# Mutating a minibinder against a Phaseolus S-protein homolog

The binder covered a patch of strands and loops toward the C-terminal end of its target, an S-protein homolog from Phaseolus. This surface offered aromatic and aliphatic side chains beside exposed backbone. All structures and binding changes described here were predicted by computation, and none was measured.

Target sequence: MCSLGRRVVIQWVFMAVLLSLAENGISVDLQVEVTNALSGNVDLTVYCNNIEPTKHVLRYGDSYQWDYSGNVSATETPFLCYFQWGDLEPHYYDLVVPLWDFECKVHCQYFIREGGPCKYYSTNLICFPWN

Starting binder, 65 residues: QKTKYEYAREIYREFIEVIAEKPGGKISKEDYKAVKDFLKAIPNADEKDAKKIYKSFKKFLKSLA

Modelled complex:
């Protein structure tokens, strides 16, 4: 065998991830998705740092998805977002929970409800508090 | 023998599992802050202290169940 196989590449990537975890965080490649799951027929305005464009207006049931390739850590997250609907004050949440969230490995989807962002863990929908 | 990061992953997983058993699956702000504080203490802990943090978390988790 004169060429690298996928097994060897996967082993090197796995080793690099383990070394990164020893310090402050890991490098990830994932898709982030936000879905307007508000009750009623209202628009959701989403602002996040580090997305282009920074502002998105989502109709009821609509989603916006973007790619993230970068670092996550135990203390910082890549996206500080705020969410607004109606004439209420904005609500804040740091999207992409730090490296501990086992449901943010490849595709990290948040369903935005009035009480906070929600995620599925297996078949269970778990809702997090606003900041 | 678990590493401190294995303790951290167990903290998050066990918390989510307890919340999933509750009606509505809603995390309070106070509970989420407490779990984040446990997790934030792990990177700077040695393995002995990480085990103590995990044991303290288990007491907190029992109070939720």
């Amino acid at each position: 065998m004169c060429s690298l196989g996928r097994r060897v590449v996967i082993q090197w990537v796995f080793m690099a991830v383990l070394l990164s975890l020893a310090e402050n965080g890991i490098s990830v490649d994932l898709q982030v998705e936000v879905t307007n799951a508000l009750s009623g027929n209202v628009d959701l305005t989403v602002y996040c740092n580090n997305i282009e464009p920074t502002k998105h207006v989502l109709r009821y049931g609509d989603s916006y998805q973007w790619d993230y390739s970068g670092n996550v850590s135990a203390t910082e997250t890549p996206f500080l977002c705020y969410f607004q609907w109606g004439d209420l004050e904005p609500h804040y949440y740091d999207l992409v929970v730090p490296l501990w969230d086992f449901e943010c490995k490849v595709h990290c989807q948040y369903f935005i409800r009035e009480g906070g962002p929600c995620k599925y863990y297996s078949t269970n929908l778990i809702c997090f508090p606003w900041n | 023998q678990k590493t401190k990061y294995e303790y951290a992953r167990e903290i998050y997983r066990e918390f989510i599992e307890v919340i999933a058993e509750k009606p509505g699956g809603k995390i309070s702000k106070e509970d989420y802050k407490a779990v984040k504080d446990f997790l934030k203490a792990i990177p700077n802990a040695d393995e002995k202290d990480a085990k103590k943090i995990y044991k303290s978390f288990k007491k907190f988790l029992k109070s939720l169940a």

The binder's first helix lay across target W100, F102, Y121 and I126. The following loop ran along target C127, and the second helix reached from target P129 to A74. Below, target residues are marked as such, and all others belong to the binder.

## R9K, Y12W and L39A

In the first helix, R9 grazed target W100, while Y12 lay against target W100, D101 and F102 and hydrogen-bonded to target Y121. L39, in the second helix, also met target W100. The substitutions were predicted to reduce affinity sharply.

The pose shifted, and W12 hydrogen-bonded to target D101 and Y121 but left target F102. The larger ring may have fitted poorly, though the shortened A39 could share the blame. The starting design remained the running best.

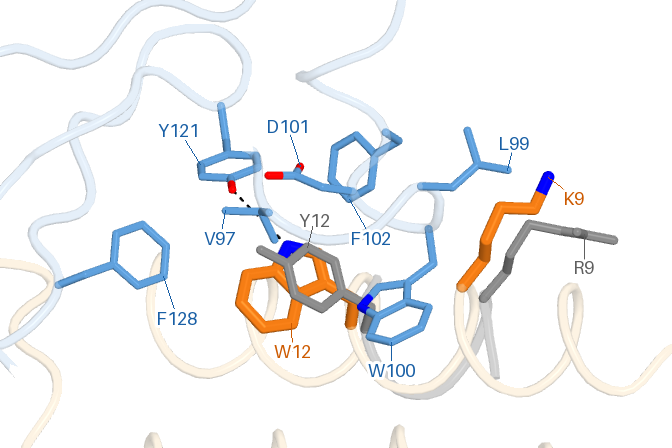
Y12W and R9K near target W100, D101 and Y121, with old side chains gray, new ones orange and target residues blue. Throughout, dashed lines are the polar contacts of just the one model drawn; the text counts only contacts that most of the models share.

## K26R, I27V and Y32W

In the loop, K26 hydrogen-bonded to the backbone of target G115 and F128, and I27 paired with the backbone of target C127 while touching target I126, F128 and P129. Y32, in the second helix, rested on target F128 and P129. All told, the variant was predicted to bind more strongly.

R26 kept the bond to target G115 and also lay against it, V27 preserved the backbone pairing, and W32 covered target F128 and P129. The broader indole may have buried that nonpolar patch better, but no mutation was isolated. All three were carried forward.

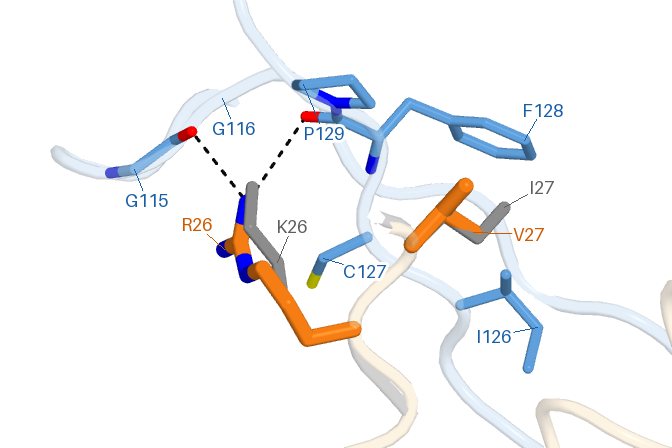
K26R and I27V beside target G115, C127, F128 and P129.

## Y12L, I16M and W32F

Y12 sat among target W100, D101, F102 and Y121, I16 against target Y121, I126 and F128, and W32 over target F128 and P129. The sequence containing these mutations bound far more loosely in the model.

The binder shifted. M16 and F32 retained their predecessors' partners, but L12 reached only target W100, suggesting that leucine left the aromatic cluster underfilled.

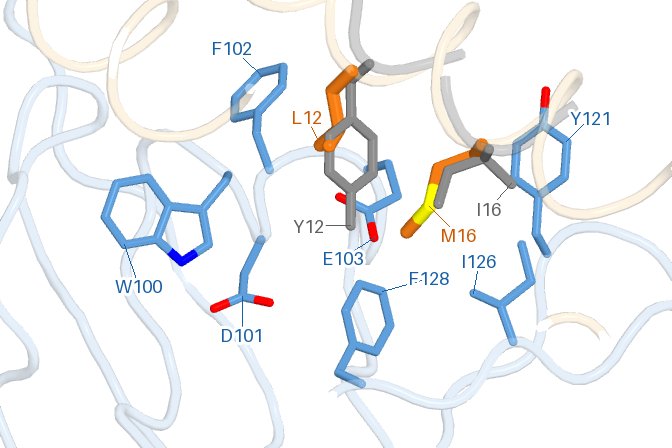
Y12L and I16M among target W100, F102, Y121 and I126.

## R26Y, K29F and W32I

R26 hydrogen-bonded to target G115, K29 touched target P129, and W32 covered target F128 and P129. For the binder carrying these mutations, predicted association was disfavored relative to the running best.

Y26 lay on target C127 without the hydrogen bond. F29 and I32 kept the old contacts, but V27 lost target P129. A looser fit around the loop was a plausible cause.

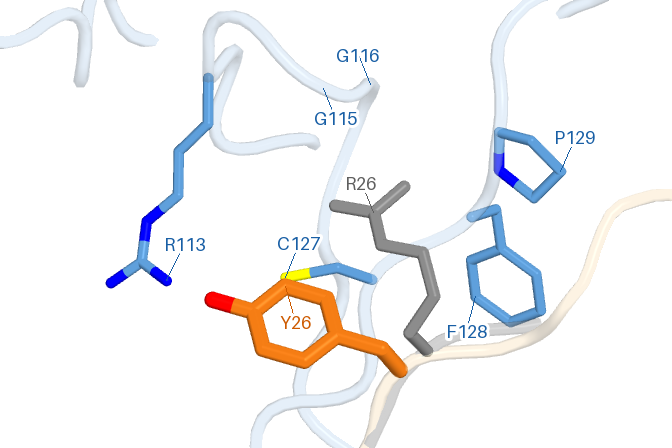
R26Y near target G115 and C127.

## K2M, R26I and P43A

K2, near the N-terminus, had no stable partner, R26 engaged target G115 and C127, and P43 met target A74 from the second helix. If tested, this variant would be expected to come out level with the running best.

M2 stayed free, while I26 and A43 only brushed target C127 and A74, respectively. The hydrogen bond from position 26 thus appeared dispensable here. The mutations were not kept.

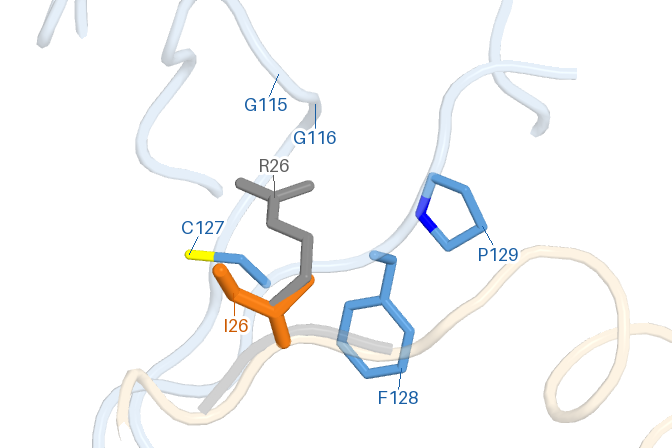
R26I near target G115, G116 and C127.

## A8F, R9F and I19F

Along the first helix, A8 and R9 skimmed target W100, and I19 rested on target I126. The phenylalanine substitutions reduced predicted affinity.

F8 reached target A74, L99 and W100, F9 grazed target L99, and F19 stayed on target I126, while Y5 lost target L99. The rings may have crowded this face, although the contacts singled out no cause.

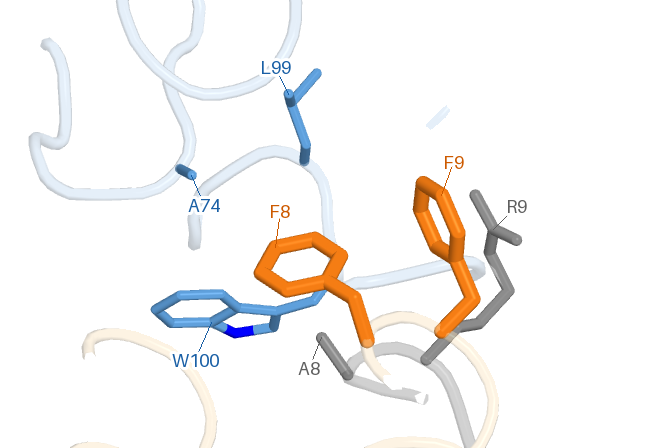
A8F and R9F beside target A74, L99 and W100.

## G25V and P43S

G25, in the loop, formed a backbone hydrogen bond with target C127, and P43 touched target A74. Overall, the variant was computed to bind more weakly.

V25 kept that bond and added contact with target I126, while S43 only skimmed target A74 and T75. Glycine allows backbone angles that valine resists, so loop strain may have outweighed the added contact.

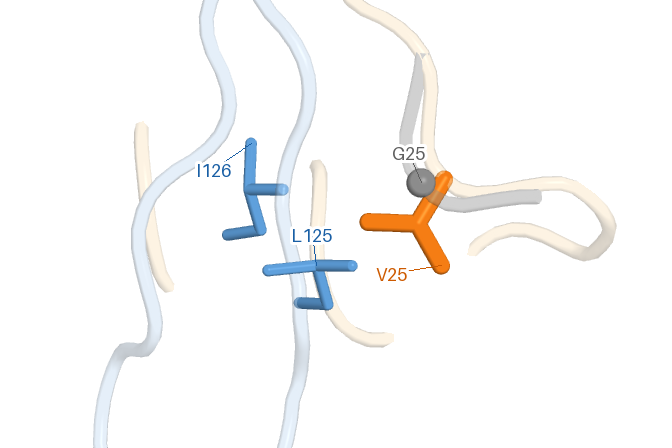
G25V beside target L125 and I126.

## Y5I, A20I and N44S

In the running best, Y5 touched target L21 and L99 and hydrogen-bonded to the backbone of target A22. A20 met target N124, and N44 had no lasting contact. The sequence containing these mutations bound with about the same predicted tightness.

I5 let go of the target, and I20 reached target I126 as I16 moved from it to target F102. Either the tyrosine mattered little or the changes offset each other. None was retained.

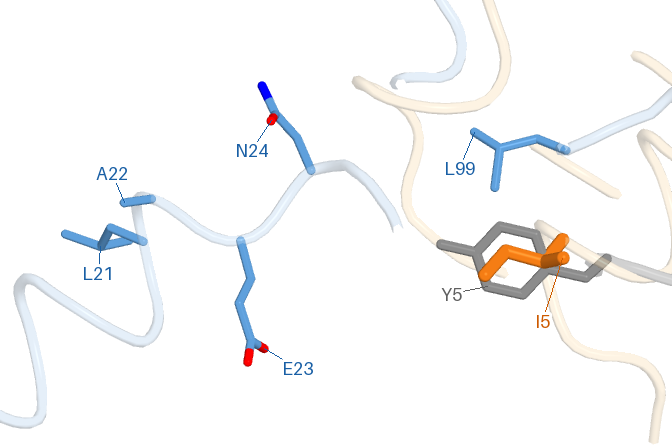
Y5I near target L21, A22 and L99.

## A8Q and A20I

A8 lay at the edge of target W100, and A20 against target N124. With both mutations, modelled association was on par with the running best.

Q8 settled against target W100. I20 again gained target I126 while I16 lost it, suggesting that packing was mostly redistributed. The running best was unchanged.

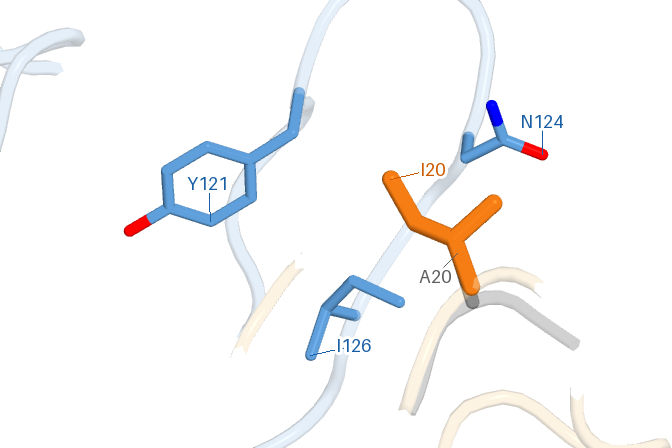
A20I beside target Y121, N124 and I126.

## K40R and N44A

In the second helix, K40 brushed target A74, and N44 had no stable partner. In a test, the pair would be expected to match the running best.

Neither R40 nor A44 held a contact, which probably explained the indifference. Neither was kept.

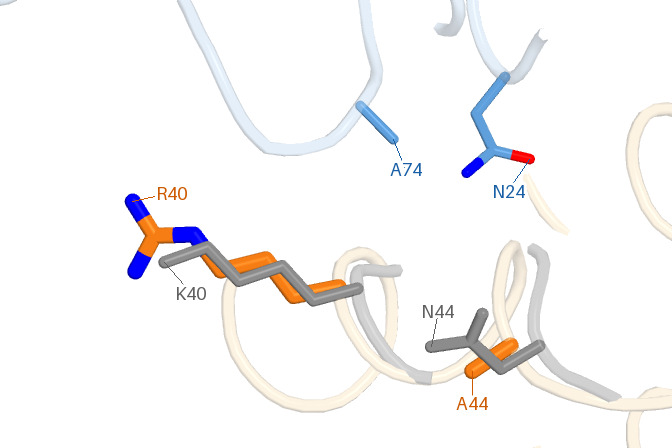
K40R and N44A near target N24 and A74.

## K4W, Y5V and I16Y

K4 had no regular partner, Y5 engaged target L21, A22 and L99, and I16 nestled against target Y121, I126 and F128. The substitutions greatly reduced computed affinity.

W4 found target I26, A74 and L99, V5 grazed target F102, and Y16 hydrogen-bonded to target K119. However, the pose shifted and Y12 separated from target Y121. A bulky ring at position 16 may have displaced the helix.

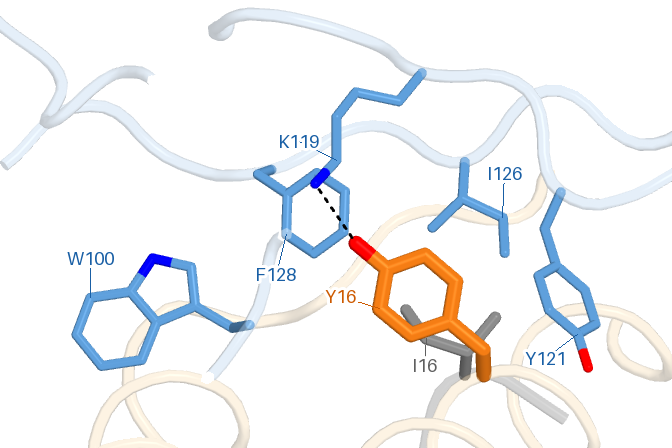
I16Y among target K119, Y121, I126 and F128.

## A8I and P43Y

A8 made only glancing contact with target W100, and P43 rested on target A74. Taken together, the mutations gave a variant predicted to bind more strongly.

Y43 hydrogen-bonded to the backbone of target N24 and lay against target A74, T75 and L99. I8 and L39 also met target L99, and K36 gained target W100. Enclosing the target's leucine from both helices probably helped, though the individual contributions were unresolved. Both mutations joined the running best.

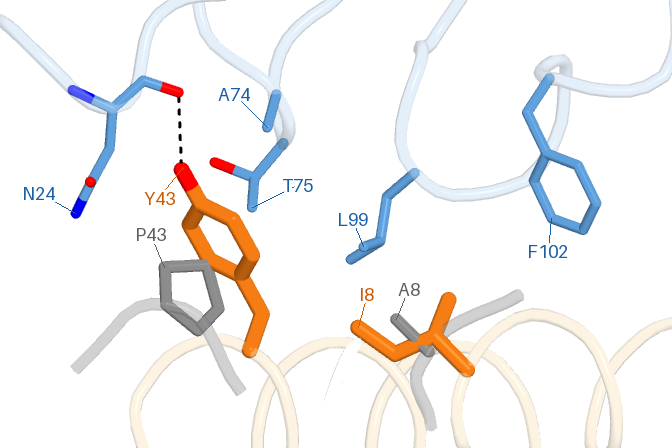
P43Y and A8I around target N24, A74, T75 and L99.

## R9K and F60W

R9 now leaned on target F102, while F60, in the third helix, made no sustained contact. The sequence containing both mutations bound with essentially unchanged tightness in the model.

K9 still met target F102, presumably because lysine offers a similarly long aliphatic stem, and W60 stayed off the interface. Neither was adopted.

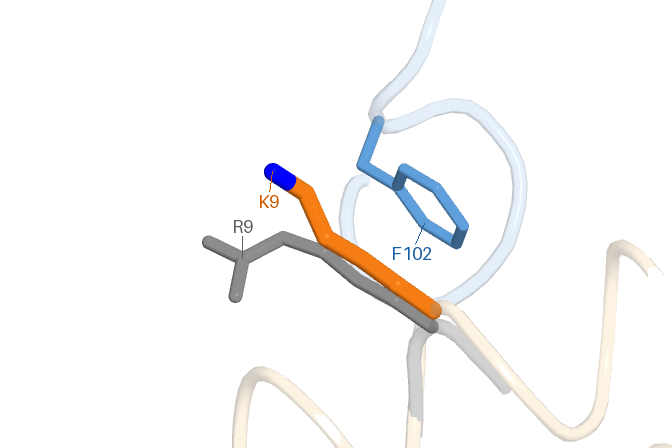
R9K beside target F102.

## R26A and L39F

R26 hydrogen-bonded to target G115, and L39 fitted against target L99 and W100. For the binder carrying this pair, predicted association was strongly disfavored relative to the running best.

A26 lost target G115 and only brushed target C127, while F39 kept the leucine's partners. Since R26I had shed the same bond without evident cost, lost bulk at position 26 or crowding at 39 seemed likelier causes.

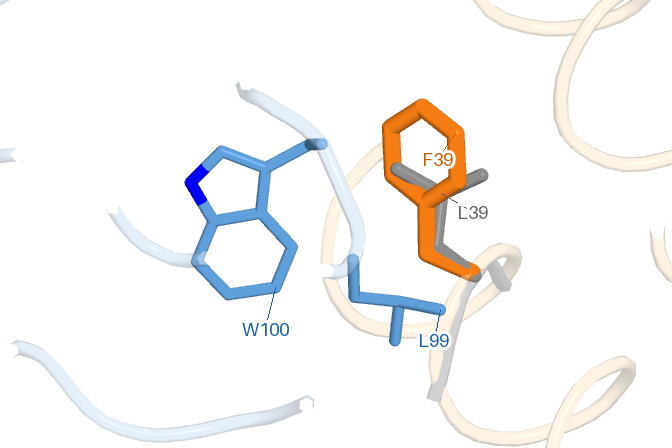
L39F beside target L99 and W100.

## Y12M and L39V

Y12 touched target W100, F102 and Y121, hydrogen-bonding to the last, and L39 met target L99 and W100. If tested, the variant would be expected to finish level with the running best.

M12 lost target Y121 but still spanned target W100 and F102, which neither tryptophan nor leucine had done. V39 retained target L99. Bridging those target rings appeared more important than the hydrogen bond. The running best kept Y12 and L39.

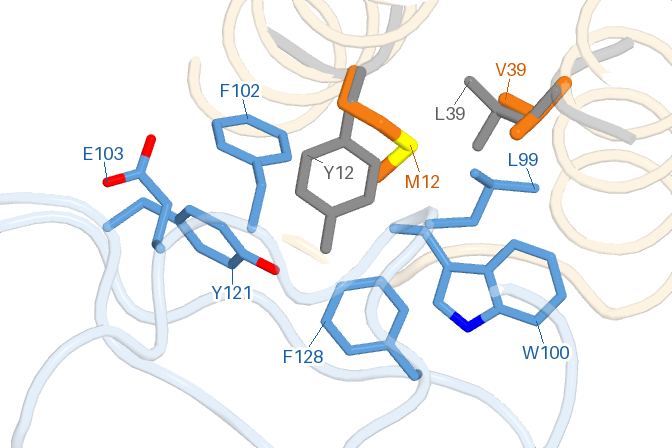
Y12M and L39V near target L99, W100, F102 and Y121.

## R26A and K36Y

R26 held the backbone of target G115, and K36 lay along target W100 from the second helix. The substitutions were predicted to reduce affinity severely.

A26 again lost target G115. Y36 stayed on target W100, but the pose moved, parting R9 from target F102 and K40 from target W100. A second large loss cast suspicion on R26A, although the new ring could also have unseated the binder.

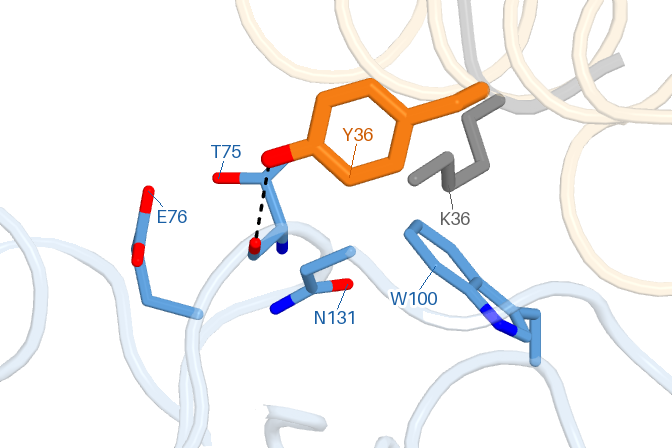
K36Y near target T75, E76, W100 and N131.

## R9F and G24W

R9 rested on target F102, and G24, in the loop, skimmed target L125. All told, the variant was modelled as binding far more weakly.

F9 met target M15 instead, and W24 found no stable partner. W32 and K36 lost target W100, and L39 lost target L99. The second helix's weakened hold may have accounted for the drop.

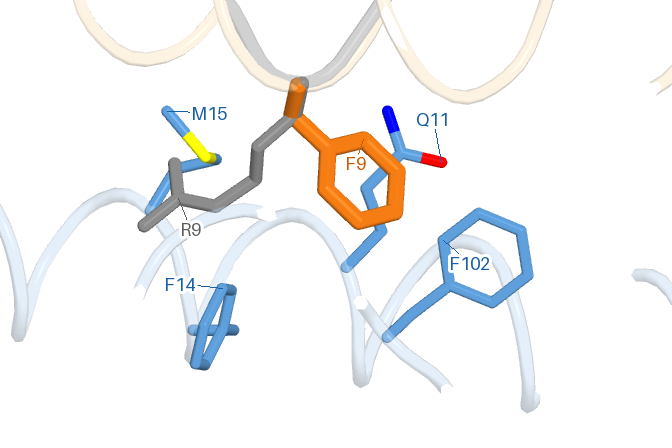
R9F with target Q11, F14, M15 and F102, the old binder superimposed on the new pose.

## I8L, R9K and L39G

I8 touched target L99, R9 target F102, and L39 both target L99 and W100. The sequence containing these mutations was predicted to bind more loosely.

L8 kept target L99, but K9 and G39 held no contacts, and Y12 left target Y121. R9K had been tolerated earlier, making L39G the likelier cause, since glycine removes nonpolar packing and tends to destabilize helices.

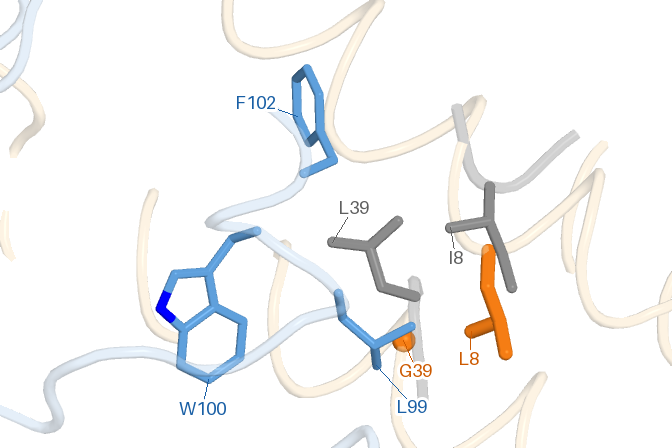
I8L and L39G near target L99, W100 and F102.

## G25F and K36W

G25 paired with the backbone of target C127, and K36 flanked target W100. For the binder carrying both mutations, computed association was heavily disfavored relative to the running best.

F25 preserved the pairing and added target N124 and I126. W36 exchanged target W100 for V97, while I8 and L39 both lost target L99. Loop strain and disrupted packing around that leucine were both plausible reasons.

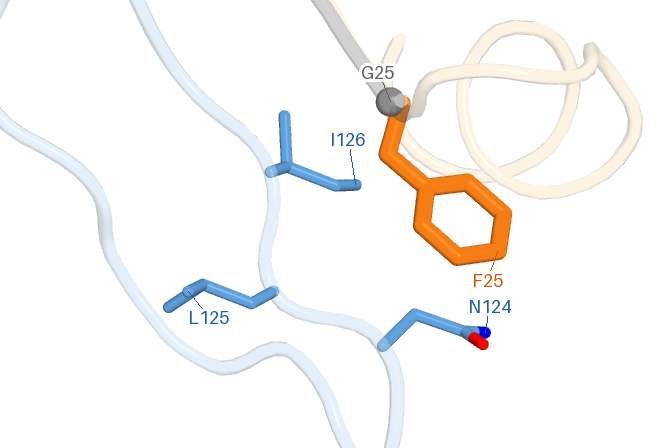
G25F beside target N124, L125 and I126.

## The final design and what the target favored

The overall best design carried A8I, K26R, I27V, Y32W and P43Y. It was predicted to bind far better than the start, with a confidently modelled interface.

Final binder: QKTKYEYIREIYREFIEVIAEKPGGRVSKEDWKAVKDFLKAIYNADEKDAKKIYKSFKKFLKSLA

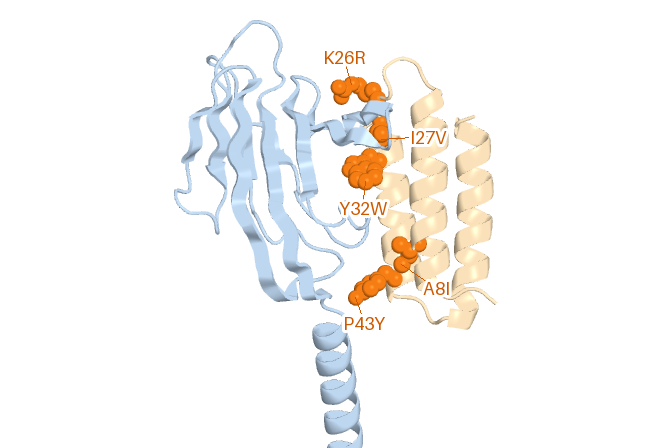
The final complex, with the target pale blue, the binder pale orange and side chains that differ from the start as orange spheres.

The predictions favored nonpolar packing from two helices, joined by a loop that paired with the backbone of target C127 through positions 25 and 27. Because mutations always came in groups, individual preferences remained inferences. The loop did best with glycine at 24 and 25, valine at 27 and a substantial side chain at 26, either arginine or isoleucine.

In the first helix, position 12 suited a side chain spanning target W100 and F102, as tyrosine and methionine did, and isoleucine at 16 fitted against target Y121, I126 and F128. In the second, the predictions favored tryptophan at 32 over target F128 and P129, lysine at 36 along target W100, and leucine or valine at 39. Isoleucine at 8 and tyrosine at 43 together completed the packing around target L99.

The predictions disfavored variants with aromatic rings at 9, 16, 25, 36 or 39, alanine at 26, or very small residues at 39. Added contacts alone were a poor guide: extra bulk often came with a shifted pose or lost packing around target L99, W100 and F102.